Scientist: The target is the host attachment protein from Phenylobacterium, possibly just one domain of it.

Target sequence: MELTGVTWIVTADARQARIFEERVRAGDVRELPDLRMAAAEREESHRHKVTVHNNGGSGRHGAGEHDPALETERRFMREVAEALEAGLRRKAYETLVLMAPPRALGLLRAELSPAVARAVEAADPHDRIHDHADAVREHLRDARARA

Starting binder: DRRRQIEVLRRHGGDSRVARELADELEKLLDDPSFLPEDAIAYVLKKNGDRALAERIARAMRPVLRPDIYRWFVRDLGID

Backbone model:
Amino acid sequence: MELTGVTWIVTADARQARIFEERVRAGDVRELPDLRMAAAEREESHRHKVTVHNNGGSGRHGAGEHDPALETERRFMREVAEALEAGLRRKAYETLVLMAPPRALGLLRAELSPAVARAVEAADPHDRIHDHADAVREHLRDARARA
Amino acid sequence: DRRRQIEVLRRHGGDSRVARELADELEKLLDDPSFLPEDAIAYVLKKNGDRALAERIARAMRPVLRPDIYRWFVRDLGID
Repeated sequence: MELTGVTWIVTADARQARIFEERVRAGDVRELPDLRMAAAEREESHRHKVTVHNNGGSGRHGAGEHDPALETERRFMREVAEALEAGLRRKAYETLVLMAPPRALGLLRAELSPAVARAVEAADPHDRIHDHADAVREHLRDARARA
Repeated sequence: DRRRQIEVLRRHGGDSRVARELADELEKLLDDPSFLPEDAIAYVLKKNGDRALAERIARAMRPVLRPDIYRWFVRDLGID
């Protein structure tokens, strides 16, 4: 009988991530507040940005890589993925459920190591970042029923 | 009623060792008021793979569960 087995539930969007824990299958869901993450604020006087403004160089632009917001989001999702890798390495969880809007979910999945990706049981393509644990639990139950 | 769910496993599990062992384990877990026996039952029956047992238990669970919980239960179990 294998009701033992910790599940982590990640709620994330482009700016924040939270991790919840289901310690035993069908048991309570509670947030792990020490694992909350937030994207770094955009620097108003970014050192590279100031240097670019002061350069006397060409006004050339590169093709296809001019979205600082996307790059910031990708960097944040890498941070989230690193936290999940660390948790897996210390055996803090065995299964994983991801809850994030579609773009954030795709970026997060792309950053996961193969080991963390294999732990993903289900996904919920919605921004649940403001939900308390009770609502997260209901969404977890729905995501599992669809998987 | 959570105890009625355990009773379903005992009365309708037949000779199934899985149903009997699950009922025994649930007895120990009901001290936690946040624990959801219907989620555990669906999980174990789905993982076990005995569809006839799962369908028999689901039928017996219908009068025990609220209608919205029952709909979730059969959906999670993979029963139409």

Colleague: All structures and outcomes here are computed, with each substitution judged from a predicted interface rather than measured.

Scientist: What does L36V do, in the binder's loop before helix 3?

Colleague: The modelled interface deteriorates. Leucine rests against the target's R137 and R141 and makes a backbone hydrogen bond with its A26. Valine keeps the bond but seems too short to reach the arginines. The binder's Y43 and V44 also lose the target's L3 and M1, respectively.

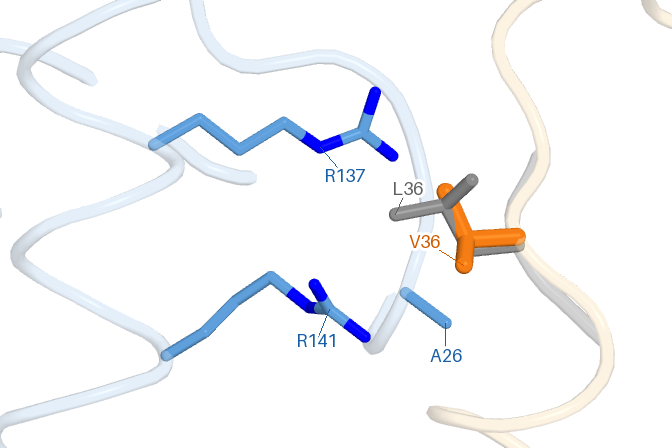
L36V near the target's A26, R137 and R141, with the old side chain gray, the new one orange and target residues blue. Dashes in these pictures mark polar contacts in a single prediction; the discussion ignores those that don't recur across predictions.

Scientist: And W72R, in binder helix 5?

Colleague: The modelled interface deteriorates sharply. Tryptophan lies against the target's R141 and hydrogen-bonds to its backbone. With arginine, the binder cannot be placed reliably, so there are no new contacts to interpret.

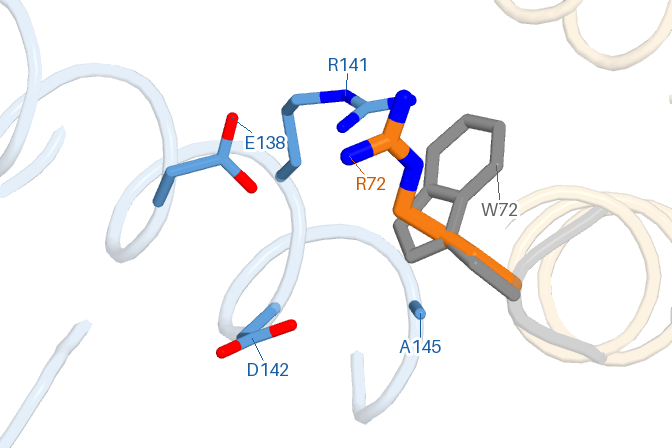
W72R laid onto the earlier design's pose, with the target's E138, R141, D142 and A145.

Scientist: What about D76G, in the same helix?

Colleague: The modelled interface holds level. Aspartate touches the target's A145, while glycine has no stable partner, suggesting the aspartate adds little. The binder's V44 takes over from Y43 against the target's L3, and W72 loses its hydrogen bond.

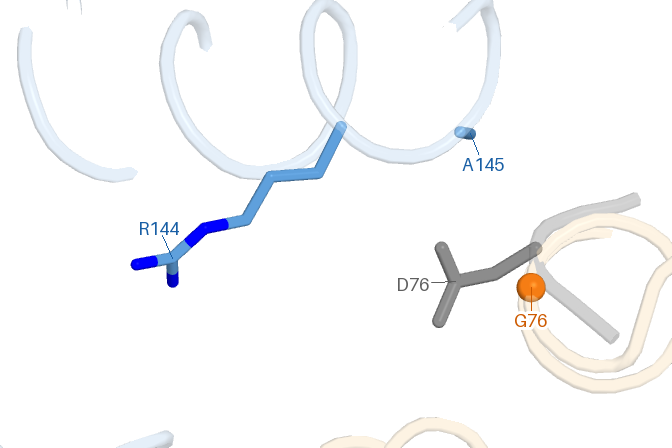
D76G beside the target's R144 and A145.

Scientist: And D76M?

Colleague: The modelled interface improves, making this the running best. Methionine keeps the contact with the target's A145 and also reaches R144. A long nonpolar side chain probably suits alanine's methyl group and the hydrocarbon stretch of arginine.

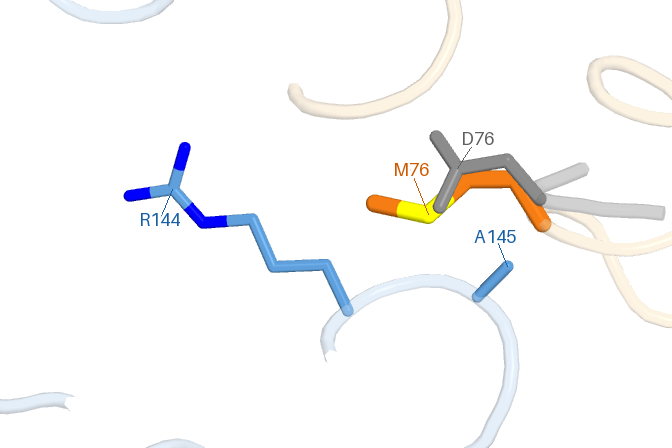
D76M beside the target's R144 and A145.

Scientist: How does L36V fare with M76 present?

Colleague: There is a large deterioration in the modelled interface. The backbone bond to the target's A26 survives, but contact with R137 and R141 again disappears.

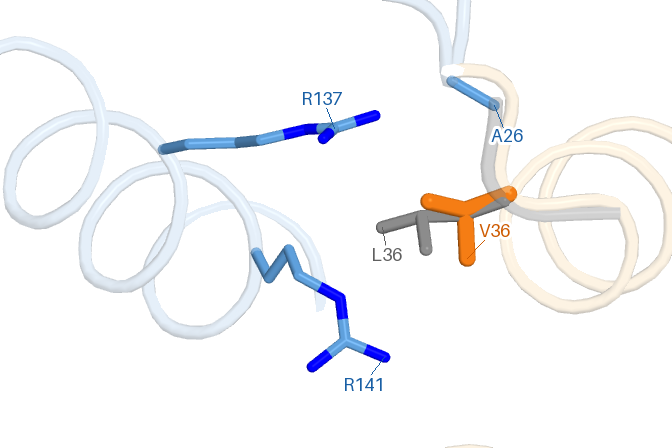
L36V with the target's A26, R137 and R141.

Scientist: What comes of E25F, in binder helix 2?

Colleague: It leaves the modelled interface about the same, so E25 stays. Both side chains lean on the target's L3, which the binder's V44 now meets too. An aromatic ring apparently offers no advantage here.

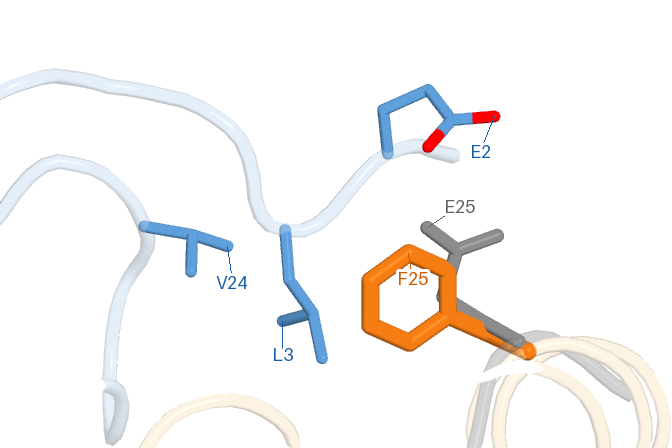
E25F near the target's E2, L3 and V24.

Scientist: What about E38K, early in binder helix 3?

Colleague: The modelled interface deteriorates. Glutamate only grazes the target's R141, but lysine puts a positive charge beside it. Repulsion plausibly outweighs a new contact between the binder's L29 and the target's V24.

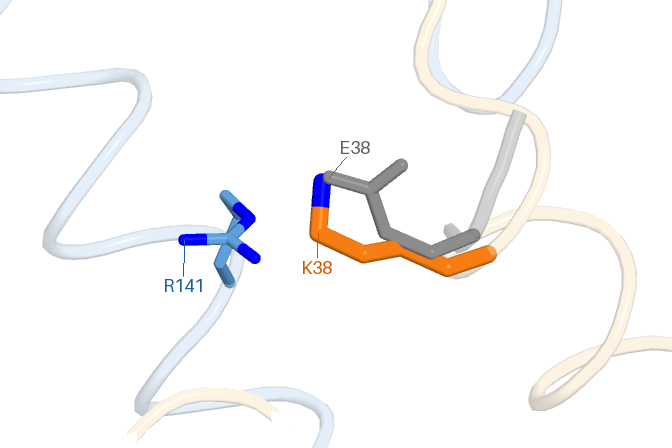
E38K beside the target's R141.

Scientist: And F35L, in the binder's loop?

Colleague: Here the modelled interface deteriorates. Leucine sits against the target's A26 as phenylalanine does, and the binder's E38 gains a salt bridge with the target's R141. Those contacts don't explain the loss, though the broader ring may fit better.

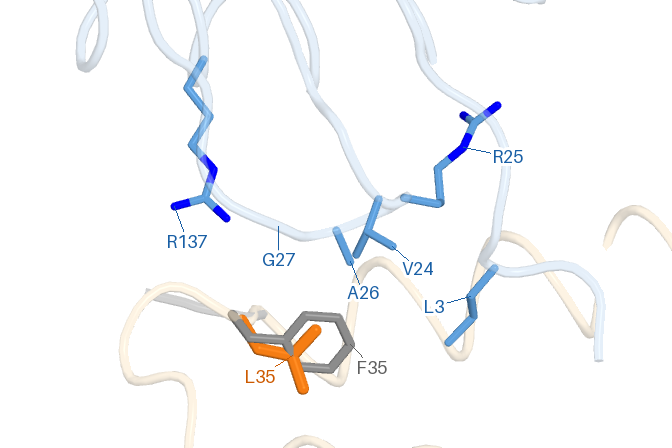
F35L among the target's L3, V24, R25, A26, G27 and R137.

Scientist: What does Y43E do, in binder helix 3?

Colleague: The modelled interface deteriorates badly. Tyrosine lies against the target's L3 and R25. Glutamate instead forms salt bridges with R25 and R144, and the binder's W72 gains the target's A145. Exposed charge pairs compete with water, so they may be poor compensation for the ring's packing.

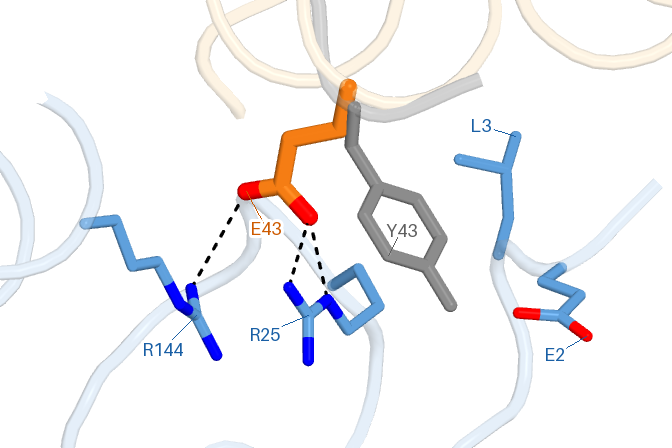
Y43E with the target's E2, L3, R25 and R144.

Scientist: Suppose E21Q in binder helix 2 comes with K46F in helix 3?

Colleague: Together they make the modelled interface deteriorate steeply. Position 21 skims the target's M1 either way. Lysine lightly touches the target's R144 and A147, whereas phenylalanine finds no lasting partner. Such faint contacts don't explain the drop or single out either substitution.

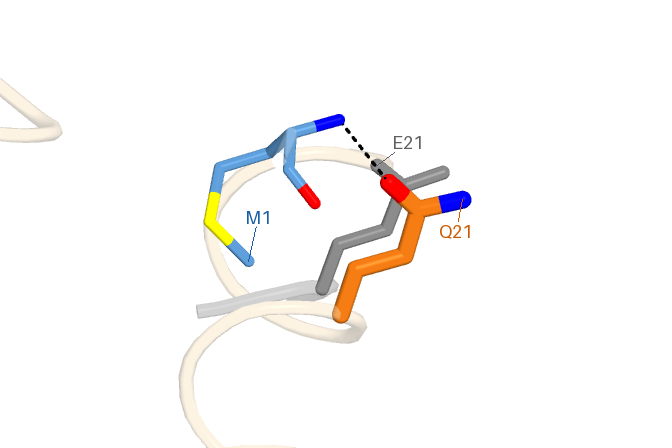
E21Q near the target's M1.

Scientist: And V18P in binder helix 2, with D39V in helix 3?

Colleague: The modelled interface deteriorates greatly, and the binder's placement becomes uncertain. V18 normally meets the target's M1, while D39 rests against A26 and R141, forming a salt bridge with the latter. Proline may disturb the helix and valine cannot pair charges, so either could be responsible.

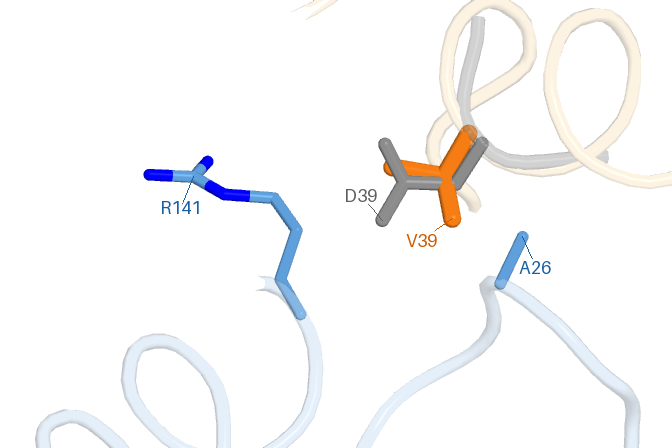
D39V with the target's A26 and R141.

Scientist: What about L29Y, in binder helix 2?

Colleague: The modelled interface improves, and Y29 joins M76 in the running best. Leucine just brushes the target's L3, while tyrosine brushes both L3 and V24. The larger ring may cover more of this nonpolar patch, though the contacts are too light to be sure.

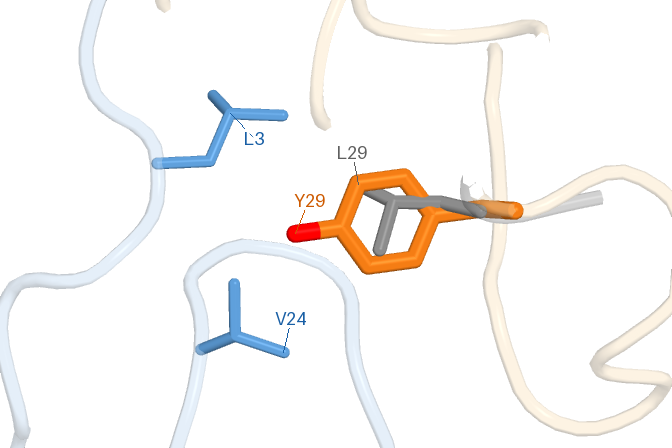
L29Y near the target's L3 and V24.

Scientist: And L36V on this background?

Colleague: Once more the modelled interface deteriorates, by a wide margin. Valine retains the backbone bond to the target's A26 and loses R137 and R141, which points again to leucine's reach.

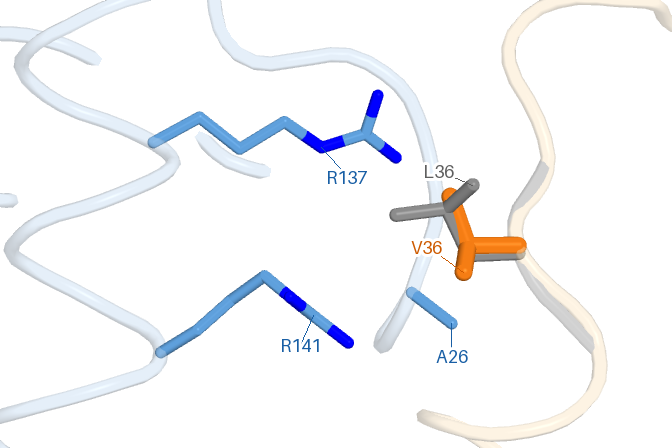
L36V beside the target's A26, R137 and R141.

Scientist: What does V18K do?

Colleague: The modelled interface is essentially unchanged, and V18 stays. Lysine meets the target's M1 as valine does, perhaps through its hydrocarbon stem.

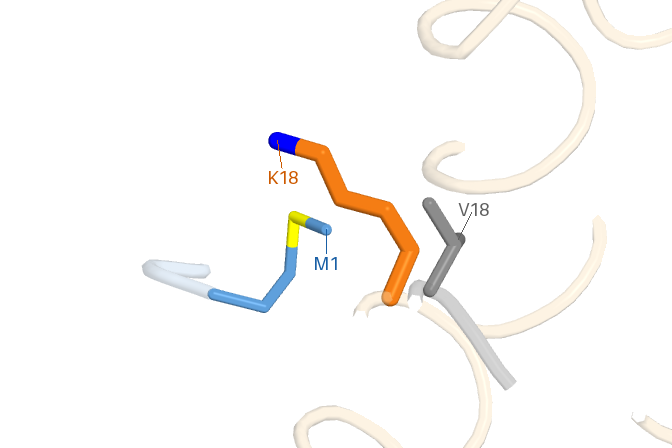
V18K next to the target's M1.

Scientist: How about K46E with M76N?

Colleague: The modelled interface deteriorates severely. Glutamate loses lysine's faint contact with the target's R144 and A147, and the shorter, polar asparagine only skims R144 and A145. Losing methionine's packing probably matters, but this trial cannot separate the substitutions.

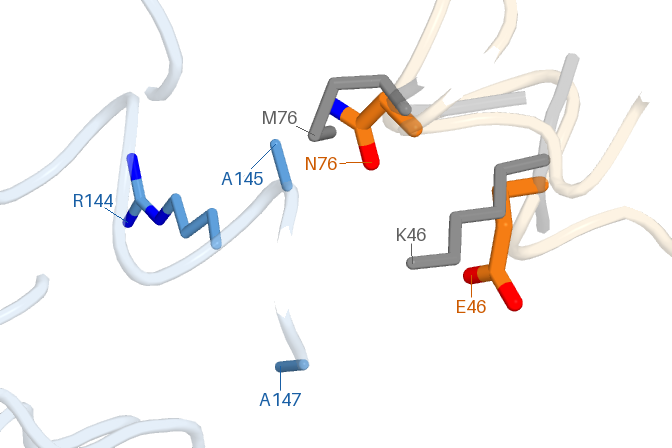
M76N and K46E with the target's R144, A145 and A147.

Scientist: And V18N with L26D, both in binder helix 2?

Colleague: With that pair the modelled interface deteriorates. Asparagine loosens the contact with the target's M1, and aspartate, like leucine, hardly reaches L3. The binder's L22 and Y29 do settle against that L3. Short polar groups may suit this greasy patch poorly, though neither is isolated here.

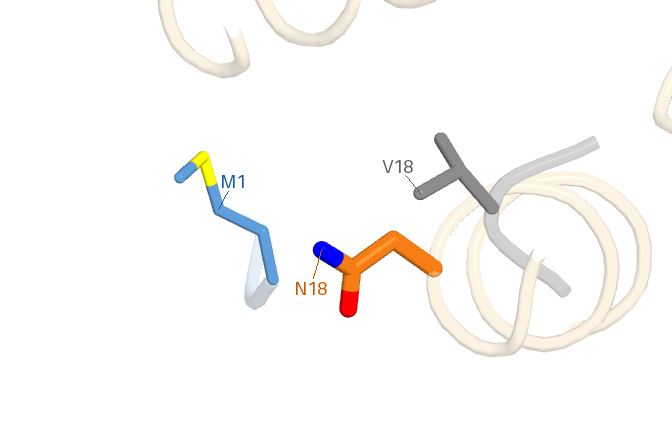
V18N next to the target's M1.

Scientist: What about L26R with A40E, in binder helix 3?

Colleague: The modelled interface deteriorates drastically, leaving no dependable binding arrangement. In the running best, A40 sits against the target's L3 and L26 is at its fringe. Bulky charged groups could crowd that leucine or disturb the binder's fold, and either substitution might contribute.

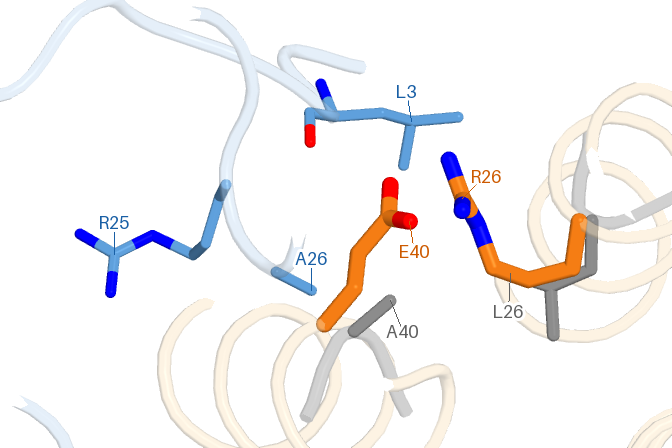
A40E and L26R with the target's L3, R25 and A26.

Scientist: And D24A in binder helix 2, together with W72R?

Colleague: The modelled interface improves, and both enter the running best. Position 24 has no stable target contact before or after. Arginine gives up tryptophan's hydrogen bond to the target's R141 backbone but forms salt bridges with E138 and D142. It lies along R141, D142 and A145, despite R141's like charge, and the binder's M76 now reaches R141 too.

The acidic partners plausibly help, yet W72R alone fares far worse in the starting design. Its effect seems to depend on the binder's A24, Y29 or M76, so it cannot take sole credit.

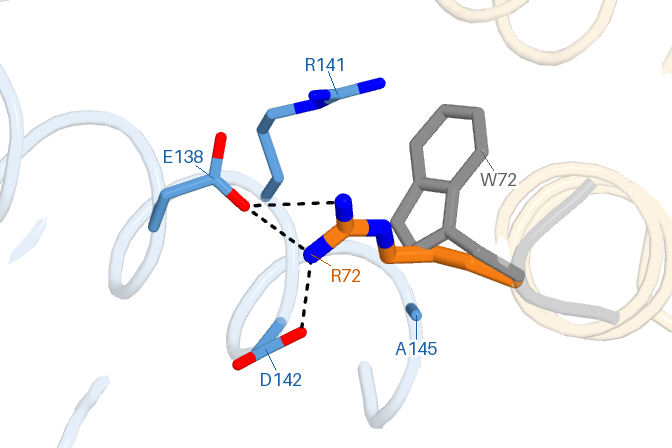
W72R with the target's E138, R141, D142 and A145.

Scientist: What does F35L do in this setting?

Colleague: A large deterioration of the modelled interface follows. Phenylalanine rests against the target's A26, whereas leucine merely grazes V24 through G27 and R137. The binder's R72 also loses the target's A145. The ring may help seat the loop, which would fit both trials of this substitution.

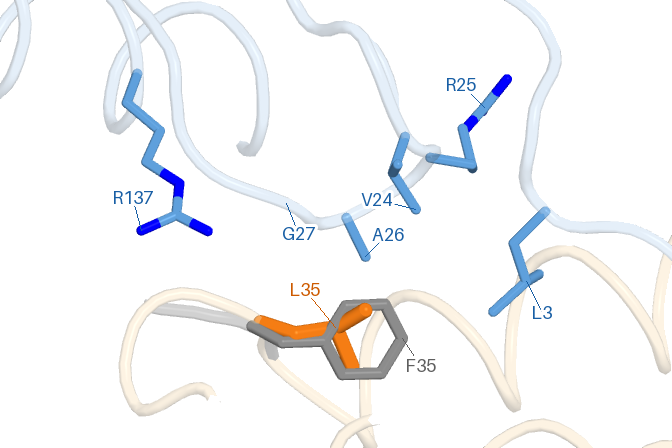
F35L among the target's L3, V24, R25, A26, G27 and R137.

Scientist: Which design is best overall?

Colleague: The one carrying D24A, L29Y, W72R and D76M. Its modelled interface is greatly improved over the start and is confidently predicted.

Final binder: DRRRQIEVLRRHGGDSRVARELAAELEKYLDDPSFLPEDAIAYVLKKNGDRALAERIARAMRPVLRPDIYRRFVRMLGID

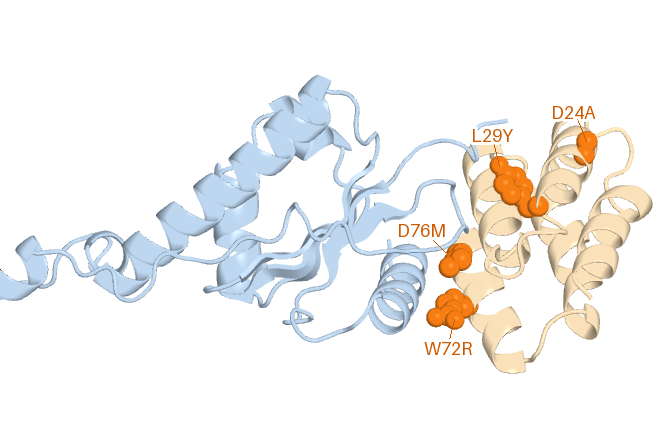
The whole final complex, with the target pale blue, the binder pale orange and side chains that differ from the start as orange spheres.

Scientist: So what does this target want from a binder?

Colleague: The predictions favor a binder loop with aromatic F35 against the target's A26, and L36 bonding to that alanine's backbone while reaching R137 and R141. Beside it, the binder's acidic E38 and D39 pair with the target's R141.

The target's M1, L3, V24 and R25 appear to want mostly nonpolar cover. Aromatics suit binder positions 29 and 43, while L22, the small A40 and V44 complete the patch. On the target's helix, the predictions favor long, nonpolar M76 against A145, and R72 facing E138 and D142, but only alongside the other retained substitutions.

They disfavor valine at binder position 36, leucine at 35, a positive charge at 38, and trading Y43's ring for salt bridges. Proline at 18, loss of the acid at 39 and added charge at 26 or 40 also look risky, though that evidence comes only from paired substitutions.